Side-chain changes in a minibinder against an Undibacterium SRPBCC protein

A tryptophan on one strand of the target offered a broad aromatic face, with a greasy run of leucines and isoleucines nearby and arginines elsewhere in the site. The target was a ligand-binding SRPBCC domain-containing protein from Undibacterium, possibly just one domain of it, and the binder was a 65-residue minibinder with three helices. All structures and binding effects described here came from computation, and none was measured.

Target sequence: MQQLRFQTDIIVDPDLFWKRQSIATISQEMGPWLRMTAPPHYRQIQLQDWRGDNTLFASWVLLFGLIPIDRHSFEKIVFPAEREFIETSSSWNNKHWQHRRLVTATENGCSVIDELIFTPRMYWMTPLVTLIVNMVFKNRHRNLKKFYPVR

Starting binder: MSFFDELSKEEKDLFVAFAEFQLEFLSEDEFKNAYDYYVDNGLDDISYEEYKEKVRRVFREKLLR

Each mutant carried two changes to the binder and was compared with the baseline, meaning the best design up to that point. The starting binder was the first baseline.

1. Changing glutamate 11 to methionine and glutamate 30 to leucine made predicted binding weaker. In helix 1, Met11 exchanged a faint touch on the target's Leu131 for contact with Met135. In helix 2, Leu30 kept the target's Trp92 and added Trp60. Greasy side chains usually suit such neighbors, but the binder's N-terminal loop lost its hydrogen bond to target Arg142, which may have offset any gain.

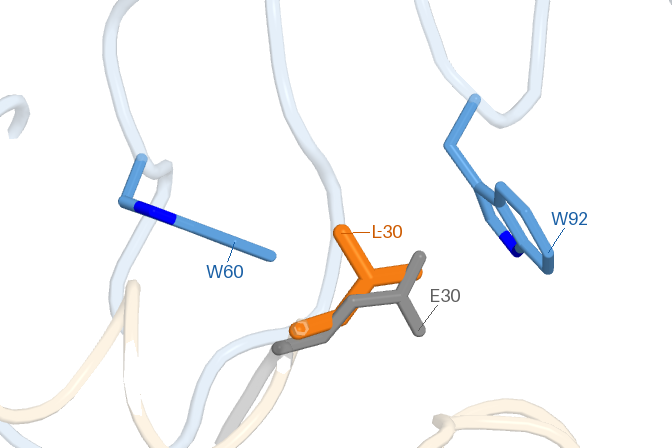
Glutamate 30 to leucine beside target Trp60 and Trp92, with the old side chain gray, the new one orange and target residues blue. Here and below, any dashes link polar atoms that lie close in one sampled model; the discussion ignores those that don't recur across predictions.

2. With leucine 43 changed to tyrosine and valine 55 to tryptophan, predicted affinity decreased sharply. Tyr43, in the loop after helix 2, still met the target's Arg35 and also reached Leu62. Trp55, in helix 3, lay against target Leu66 and Ile67 as valine had. The bond to target Arg142 was again lost. Tryptophan may have been too bulky for a valine's place, though the contacts did not explain so large a drop.

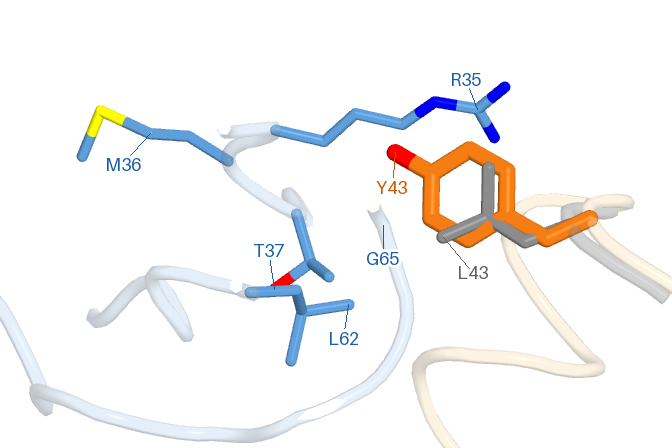
Leucine 43 to tyrosine, with target Arg35, Thr37 and Leu62.

3. Against the baseline, asparagine 41 to serine with phenylalanine 59 to isoleucine was predicted to bind worse. Asn41, at the end of helix 2, had hydrogen-bonded to the target's Arg43 and the backbone of Ala38, whereas Ser41 only grazed Thr37. Ile59 in helix 3 preserved the contact with target Ile67. Serine was probably too short to reach asparagine's polar partners.

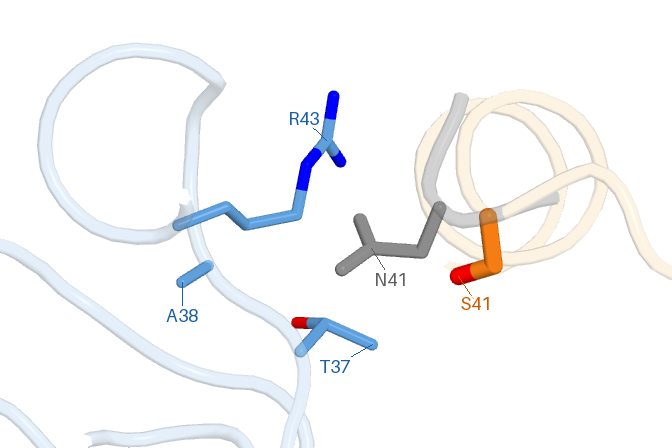
Asparagine 41 to serine, with target Thr37, Ala38 and Arg43.

4. Changing tyrosine 37 to isoleucine and valine 55 to tryptophan made predicted binding much weaker. The mutant could not be placed reliably on the target, so its contacts were unknown. Tyr37 in helix 2 had rested against target Thr37 and Trp60, and Val55 against Leu66 and Ile67. Trp55 had now appeared in two large losses, which made it a suspect, although it was never tested alone.

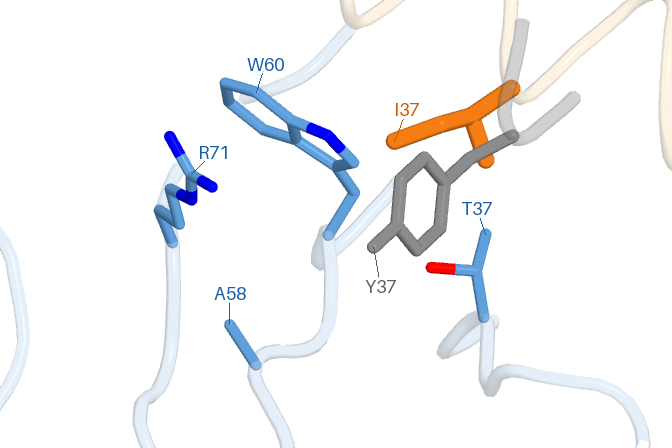
Tyrosine 37 to isoleucine, with target Thr37, Trp60 and Arg71.

5. For the mutant with leucine 43 to phenylalanine and leucine 63 to tryptophan, predicted affinity was roughly maintained. Phe43 extended from the target's Arg35 to Thr37 and Leu62. Trp63, late in helix 3, kept target Phe64 but lost the target's own Leu63. A ring thus seemed acceptable at position 43, adding to the suspicion of Trp55 in mutant 2. The bond to target Arg142 disappeared here too, so losing it was not necessarily costly.

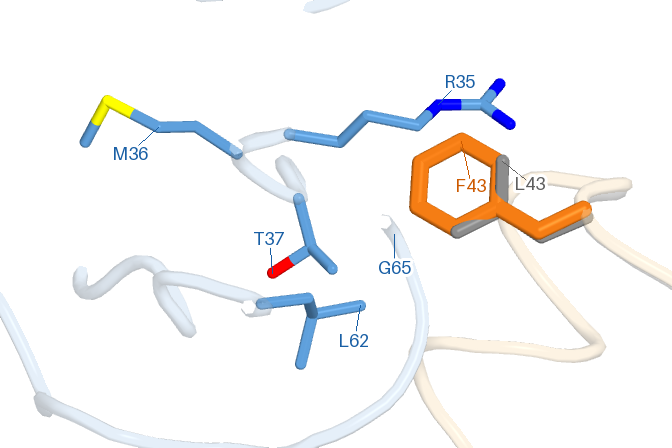
Leucine 43 to phenylalanine, with target Arg35, Thr37 and Leu62.

6. Against the baseline, serine 2 to glutamate with leucine 26 to isoleucine was predicted to bind better. Ser2 had brushed the target's Arg142, while Glu2 had no lasting partner. Ile26, between helices 1 and 2, met target Trp60, Pro68 and Trp92 just as leucine had. The contacts left the gain unexplained; isoleucine may have fitted the rings better, or glutamate may have felt nearby positive charge. Both changes entered the baseline.

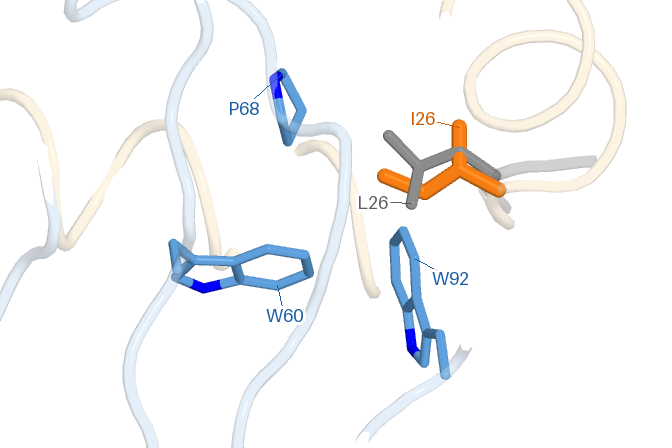
Leucine 26 to isoleucine, with target Trp60, Pro68 and Trp92.

7. Changing asparagine 41 to leucine and tyrosine 51 to methionine made predicted binding far weaker. No dependable bound structure emerged. Asn41 had bonded to target Ala38 and Arg43, and Tyr51 in helix 3 to the backbone of target Leu66. Neither new side chain could replace those hydrogen bonds, a plausible cause of the loss.

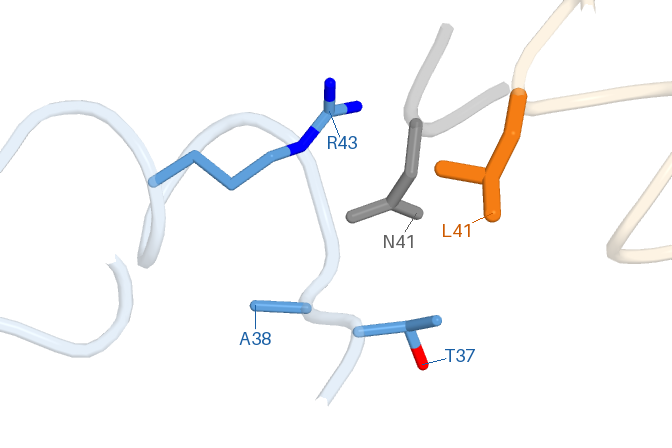
Asparagine 41 to leucine, with target Thr37, Ala38 and Arg43.

8. With asparagine 33 changed to valine and aspartate 40 to alanine, predicted affinity decreased greatly. The binder's position was again uncertain. In the baseline's helix 2, Asn33 hydrogen-bonded to the target's Trp60 and Arg71, and Asp40 formed a salt bridge with Arg43. Nonpolar replacements presumably left those partners unsatisfied, though either change could have dominated.

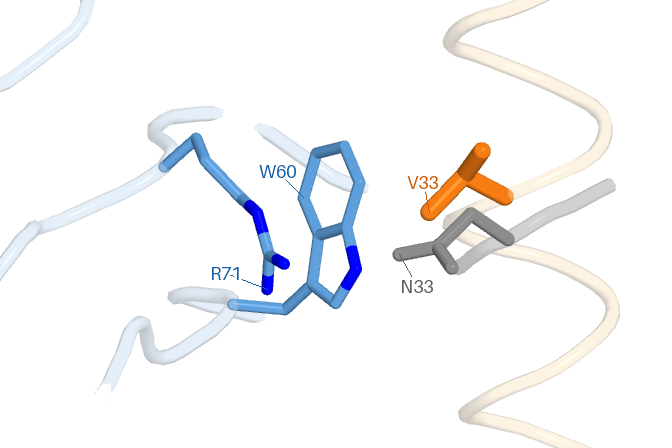
Asparagine 33 to valine, with target Trp60 and Arg71.

9. Against the baseline, asparagine 33 to serine with tyrosine 37 to aspartate was predicted to bind about equally. Ser33 kept the hydrogen bond to the target's Trp60 but lost Arg71. Asp37 stayed against target Thr37 and Trp60, adding a hydrogen bond to Thr37 and a salt bridge to Arg71. One residue apparently took over the arginine that the other had released. The baseline stood.

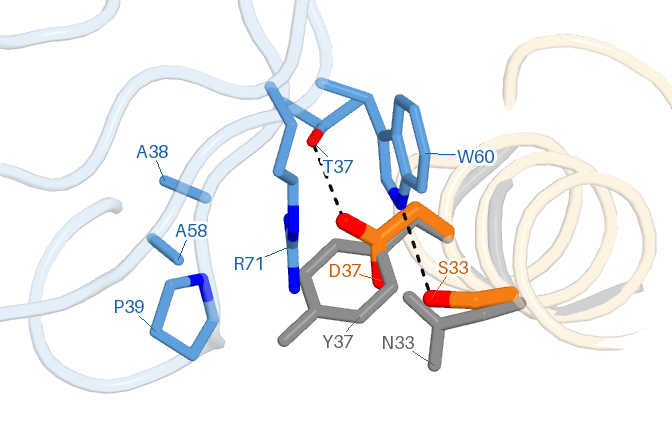
Tyrosine 37 to aspartate and asparagine 33 to serine, with target Thr37, Trp60 and Arg71.

10. Changing leucine 14 to glutamate and glutamate 30 to aspartate made little difference to predicted binding. Glu14 in helix 1 still lay against the target's Leu128 and Leu131, perhaps using its carbon stem while its charge faced water. Asp30 sat more closely against target Trp60 and Trp92 than Glu30 had. Neither change was kept.

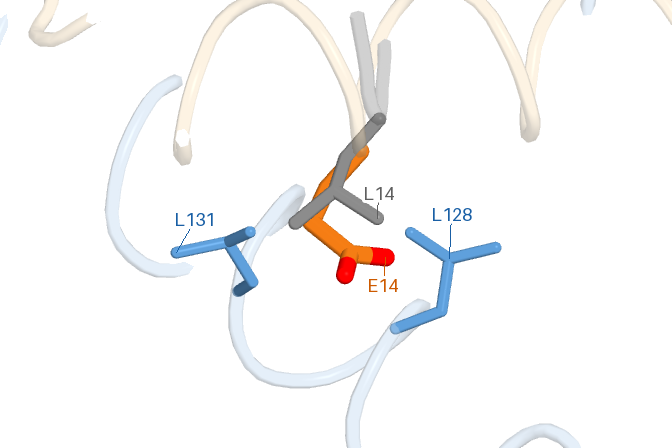
Leucine 14 to glutamate, with target Leu128 and Leu131.

11. With phenylalanine 4 changed to tryptophan and asparagine 41 to glutamate, predicted affinity increased. Trp4, in the N-terminal loop, settled against the target's Phe64, which Phe4 had only skimmed. Glu41 retained the bond to the target's Ala38 backbone and formed salt bridges with Arg35 and Arg43, while binder Tyr37 gained contact with target Ala38 and Pro39. An acid between arginines and a larger ring beside a phenylalanine both made chemical sense, and their shares could not be separated. This mutant became the baseline.

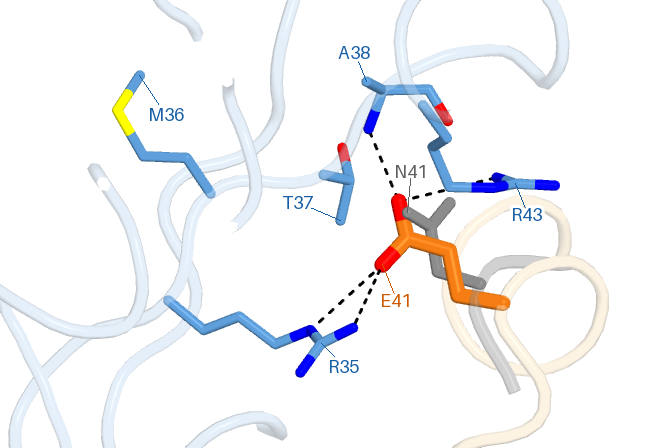
Asparagine 41 to glutamate, with target Arg35, Ala38 and Arg43.

12. Against the baseline, glutamine 22 to histidine with asparagine 33 to serine was predicted to bind worse. His22 in helix 1 reproduced glutamine's contacts with the target's Ile69 and Trp92 and its hydrogen bond to Asn93. Ser33 again lost target Arg71, this time without Asp37 to compensate. That gap, or a poorer fit of the rigid histidine ring, may have been responsible.

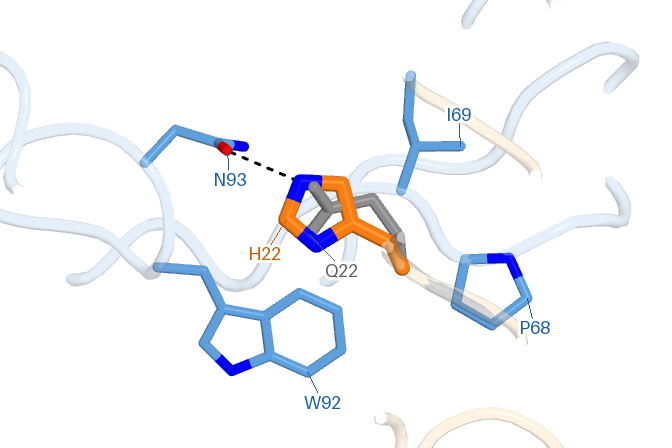
Glutamine 22 to histidine, with target Ile69, Trp92 and Asn93.

13. Changing phenylalanine 3 to tryptophan and glutamate 30 to aspartate made predicted binding weaker. Trp3 kept the target's Trp33, Met135 and Asn139 and bonded to the Met135 backbone, but lost Arg142. Its neighbors Glu2 and Trp4 also left target Pro32 and Phe64. Asp30 added target Trp92 and had seemed tolerable in mutant 10, suggesting that the larger ring had unsettled the N-terminal loop.

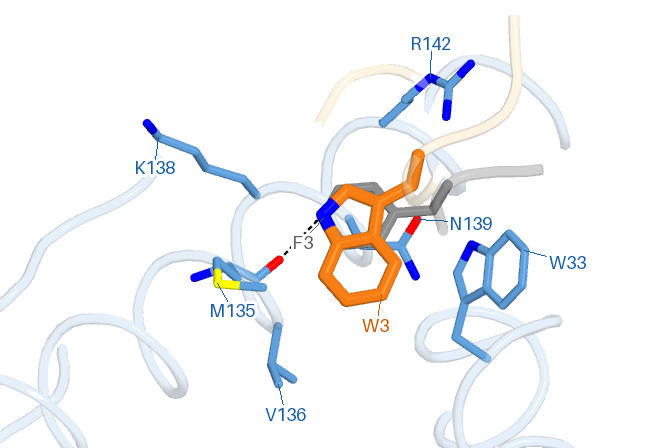
Phenylalanine 3 to tryptophan, with target Trp33, Met135, Asn139 and Arg142.

14. For the mutant with alanine 19 to valine and serine 47 to aspartate, predicted affinity was about maintained. Val19 in helix 1 reached the target's Leu63 and Ile69, where alanine had scarcely met Ile69. Loop position 47 made no persistent contact in either form. The N-terminal loop lost its hold on target Pro32 and Phe64, possibly cancelling the added hydrophobic contact. The baseline stayed.

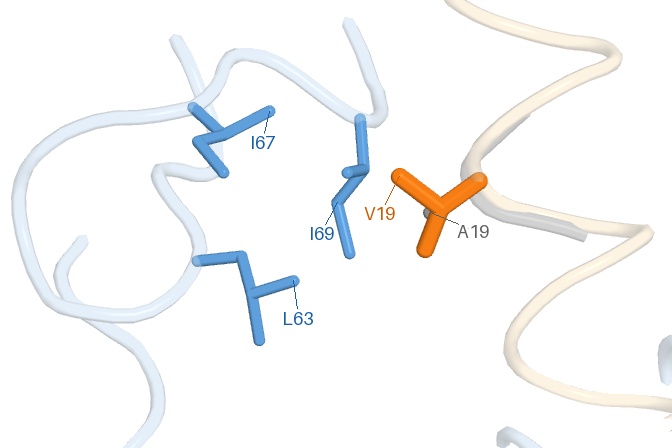
Alanine 19 to valine, with target Leu63, Ile67 and Ile69.

15. Against the baseline, phenylalanine 3 to tryptophan with glutamine 22 to histidine was predicted to bind far worse. Trp3 retained only the target's Trp33, giving up Met135, Asn139 and Arg142, while His22 kept glutamine's partners. Each change had already appeared in a weaker mutant, and their costs may have added together.

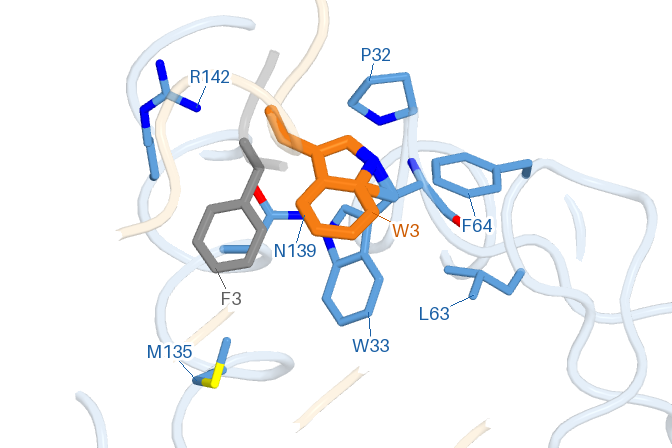
Phenylalanine 3 to tryptophan, with target Trp33, Met135, Asn139 and Arg142.

16. Changing phenylalanine 3 to tryptophan and tyrosine 37 to aspartate made predicted binding weaker. Trp3 again lacked contact with the target's Arg142. Asp37 formed its salt bridge to target Arg71 but surrendered Ala38 and Pro39. Tyrosine had gained those contacts in mutant 11, so it may have become harder to replace than in mutant 9.

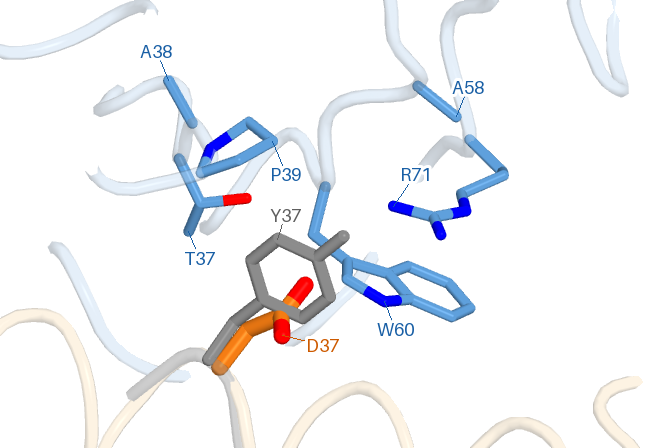
Tyrosine 37 to aspartate, with target Ala38, Pro39, Trp60 and Arg71.

17. With phenylalanine 3 changed to tryptophan and asparagine 33 to serine, predicted affinity decreased. Trp3 lost the target's Arg142, its loop neighbors lost Pro32 and Phe64, and Ser33 held Trp60 without reaching Arg71. Tryptophan at position 3 had now accompanied a loss with every partner change, suggesting that phenylalanine was the better size.

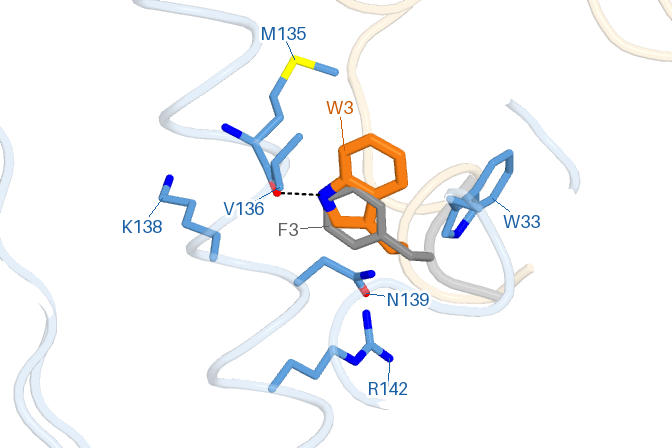
Phenylalanine 3 to tryptophan, with target Trp33, Met135, Asn139 and Arg142.

18. Against the baseline, glutamine 22 to histidine with tyrosine 37 to aspartate was predicted to bind worse. His22 again preserved the bond to the target's Asn93, and Asp37 traded target Ala38 and Pro39 for Arg71. Every His22 mutant had lost ground despite keeping glutamine's partners, a hint that the same contacts need not mean an equally good fit.

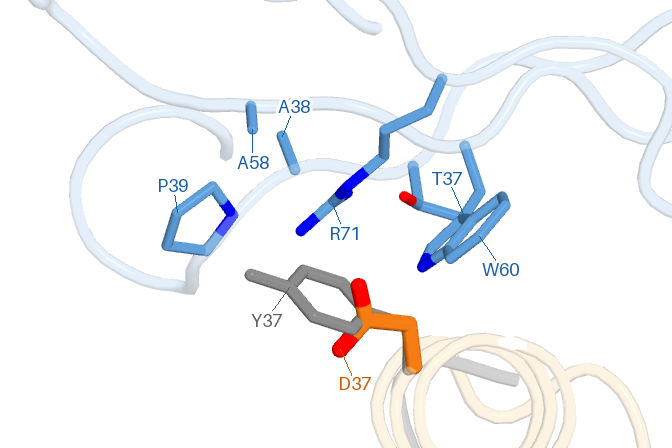
Tyrosine 37 to aspartate, with target Ala38, Pro39, Trp60 and Arg71.

19. Changing phenylalanine 3 to leucine and leucine 43 to asparagine made predicted binding much weaker. Leu3 kept the target's Asn139 and Arg142 but lost Trp33 and Met135. Asn43 let go of target Arg35, whose long carbon stem can support a nonpolar neighbor. Hydrophobic contact was removed at two separate places, and both probably mattered.

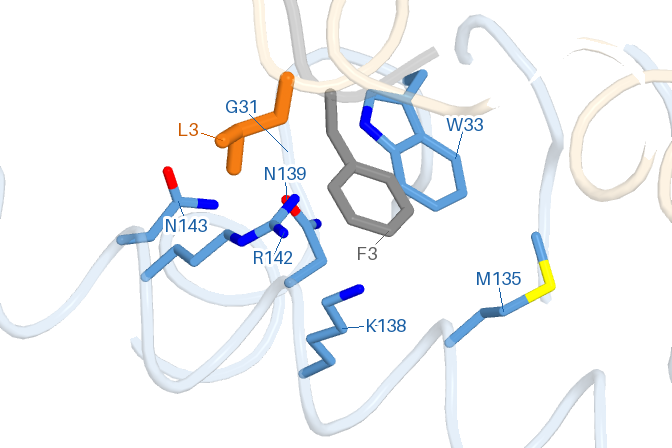
Phenylalanine 3 to leucine, with target Trp33, Met135, Asn139 and Arg142.

The best design was mutant 11, which carried serine 2 to glutamate, phenylalanine 4 to tryptophan, leucine 26 to isoleucine and asparagine 41 to glutamate. It was predicted to bind far better than the starting binder, with a confidently modelled interface.

Final binder: MEFWDELSKEEKDLFVAFAEFQLEFISEDEFKNAYDYYVDEGLDDISYEEYKEKVRRVFREKLLR

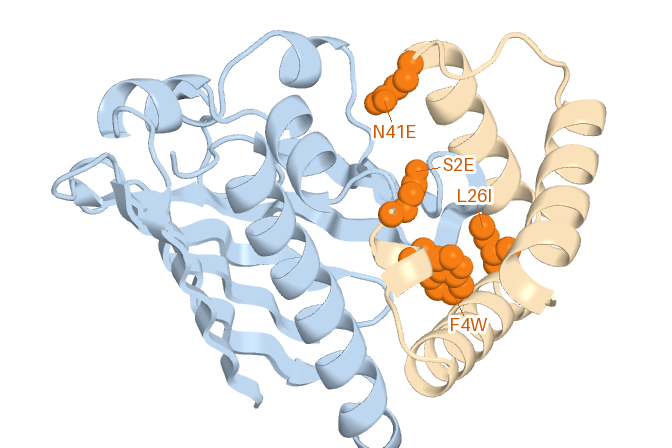
The final complex, with the target pale blue, the binder pale orange and side chains that differ from the start as orange spheres.

The predictions favored a broad hydrophobic interface with well-placed polar partners, although paired changes left each position's share uncertain. Binder Phe3 suited the target's Trp33 and Met135, and Trp4 reached Phe64. Binder Phe15 and Phe18, never varied, covered target Ile132 and its surroundings. Ile26 filled the space by target Trp60, Pro68 and Trp92, Tyr37 spanned Trp60 and Pro39, and a leucine or phenylalanine at 43 suited Arg35. Helix 3 met target Leu66 and Ile67 with nonpolar side chains, including a compact Val55, plus the hydrogen bond from Tyr51.

Among polar positions, the predictions favored acids at binder 40 and 41 facing the target's Arg43, with Glu41 also reaching Arg35. They favored Asn33 to engage target Trp60 and Arg71, and Gln22 to bond with Asn93. They argued against tryptophan at binder 3 or 55, histidine at 22, serine at 41, shrinking Phe3 or Leu43, and replacing the polar groups at 33, 40, 41 and 51 with nonpolar side chains.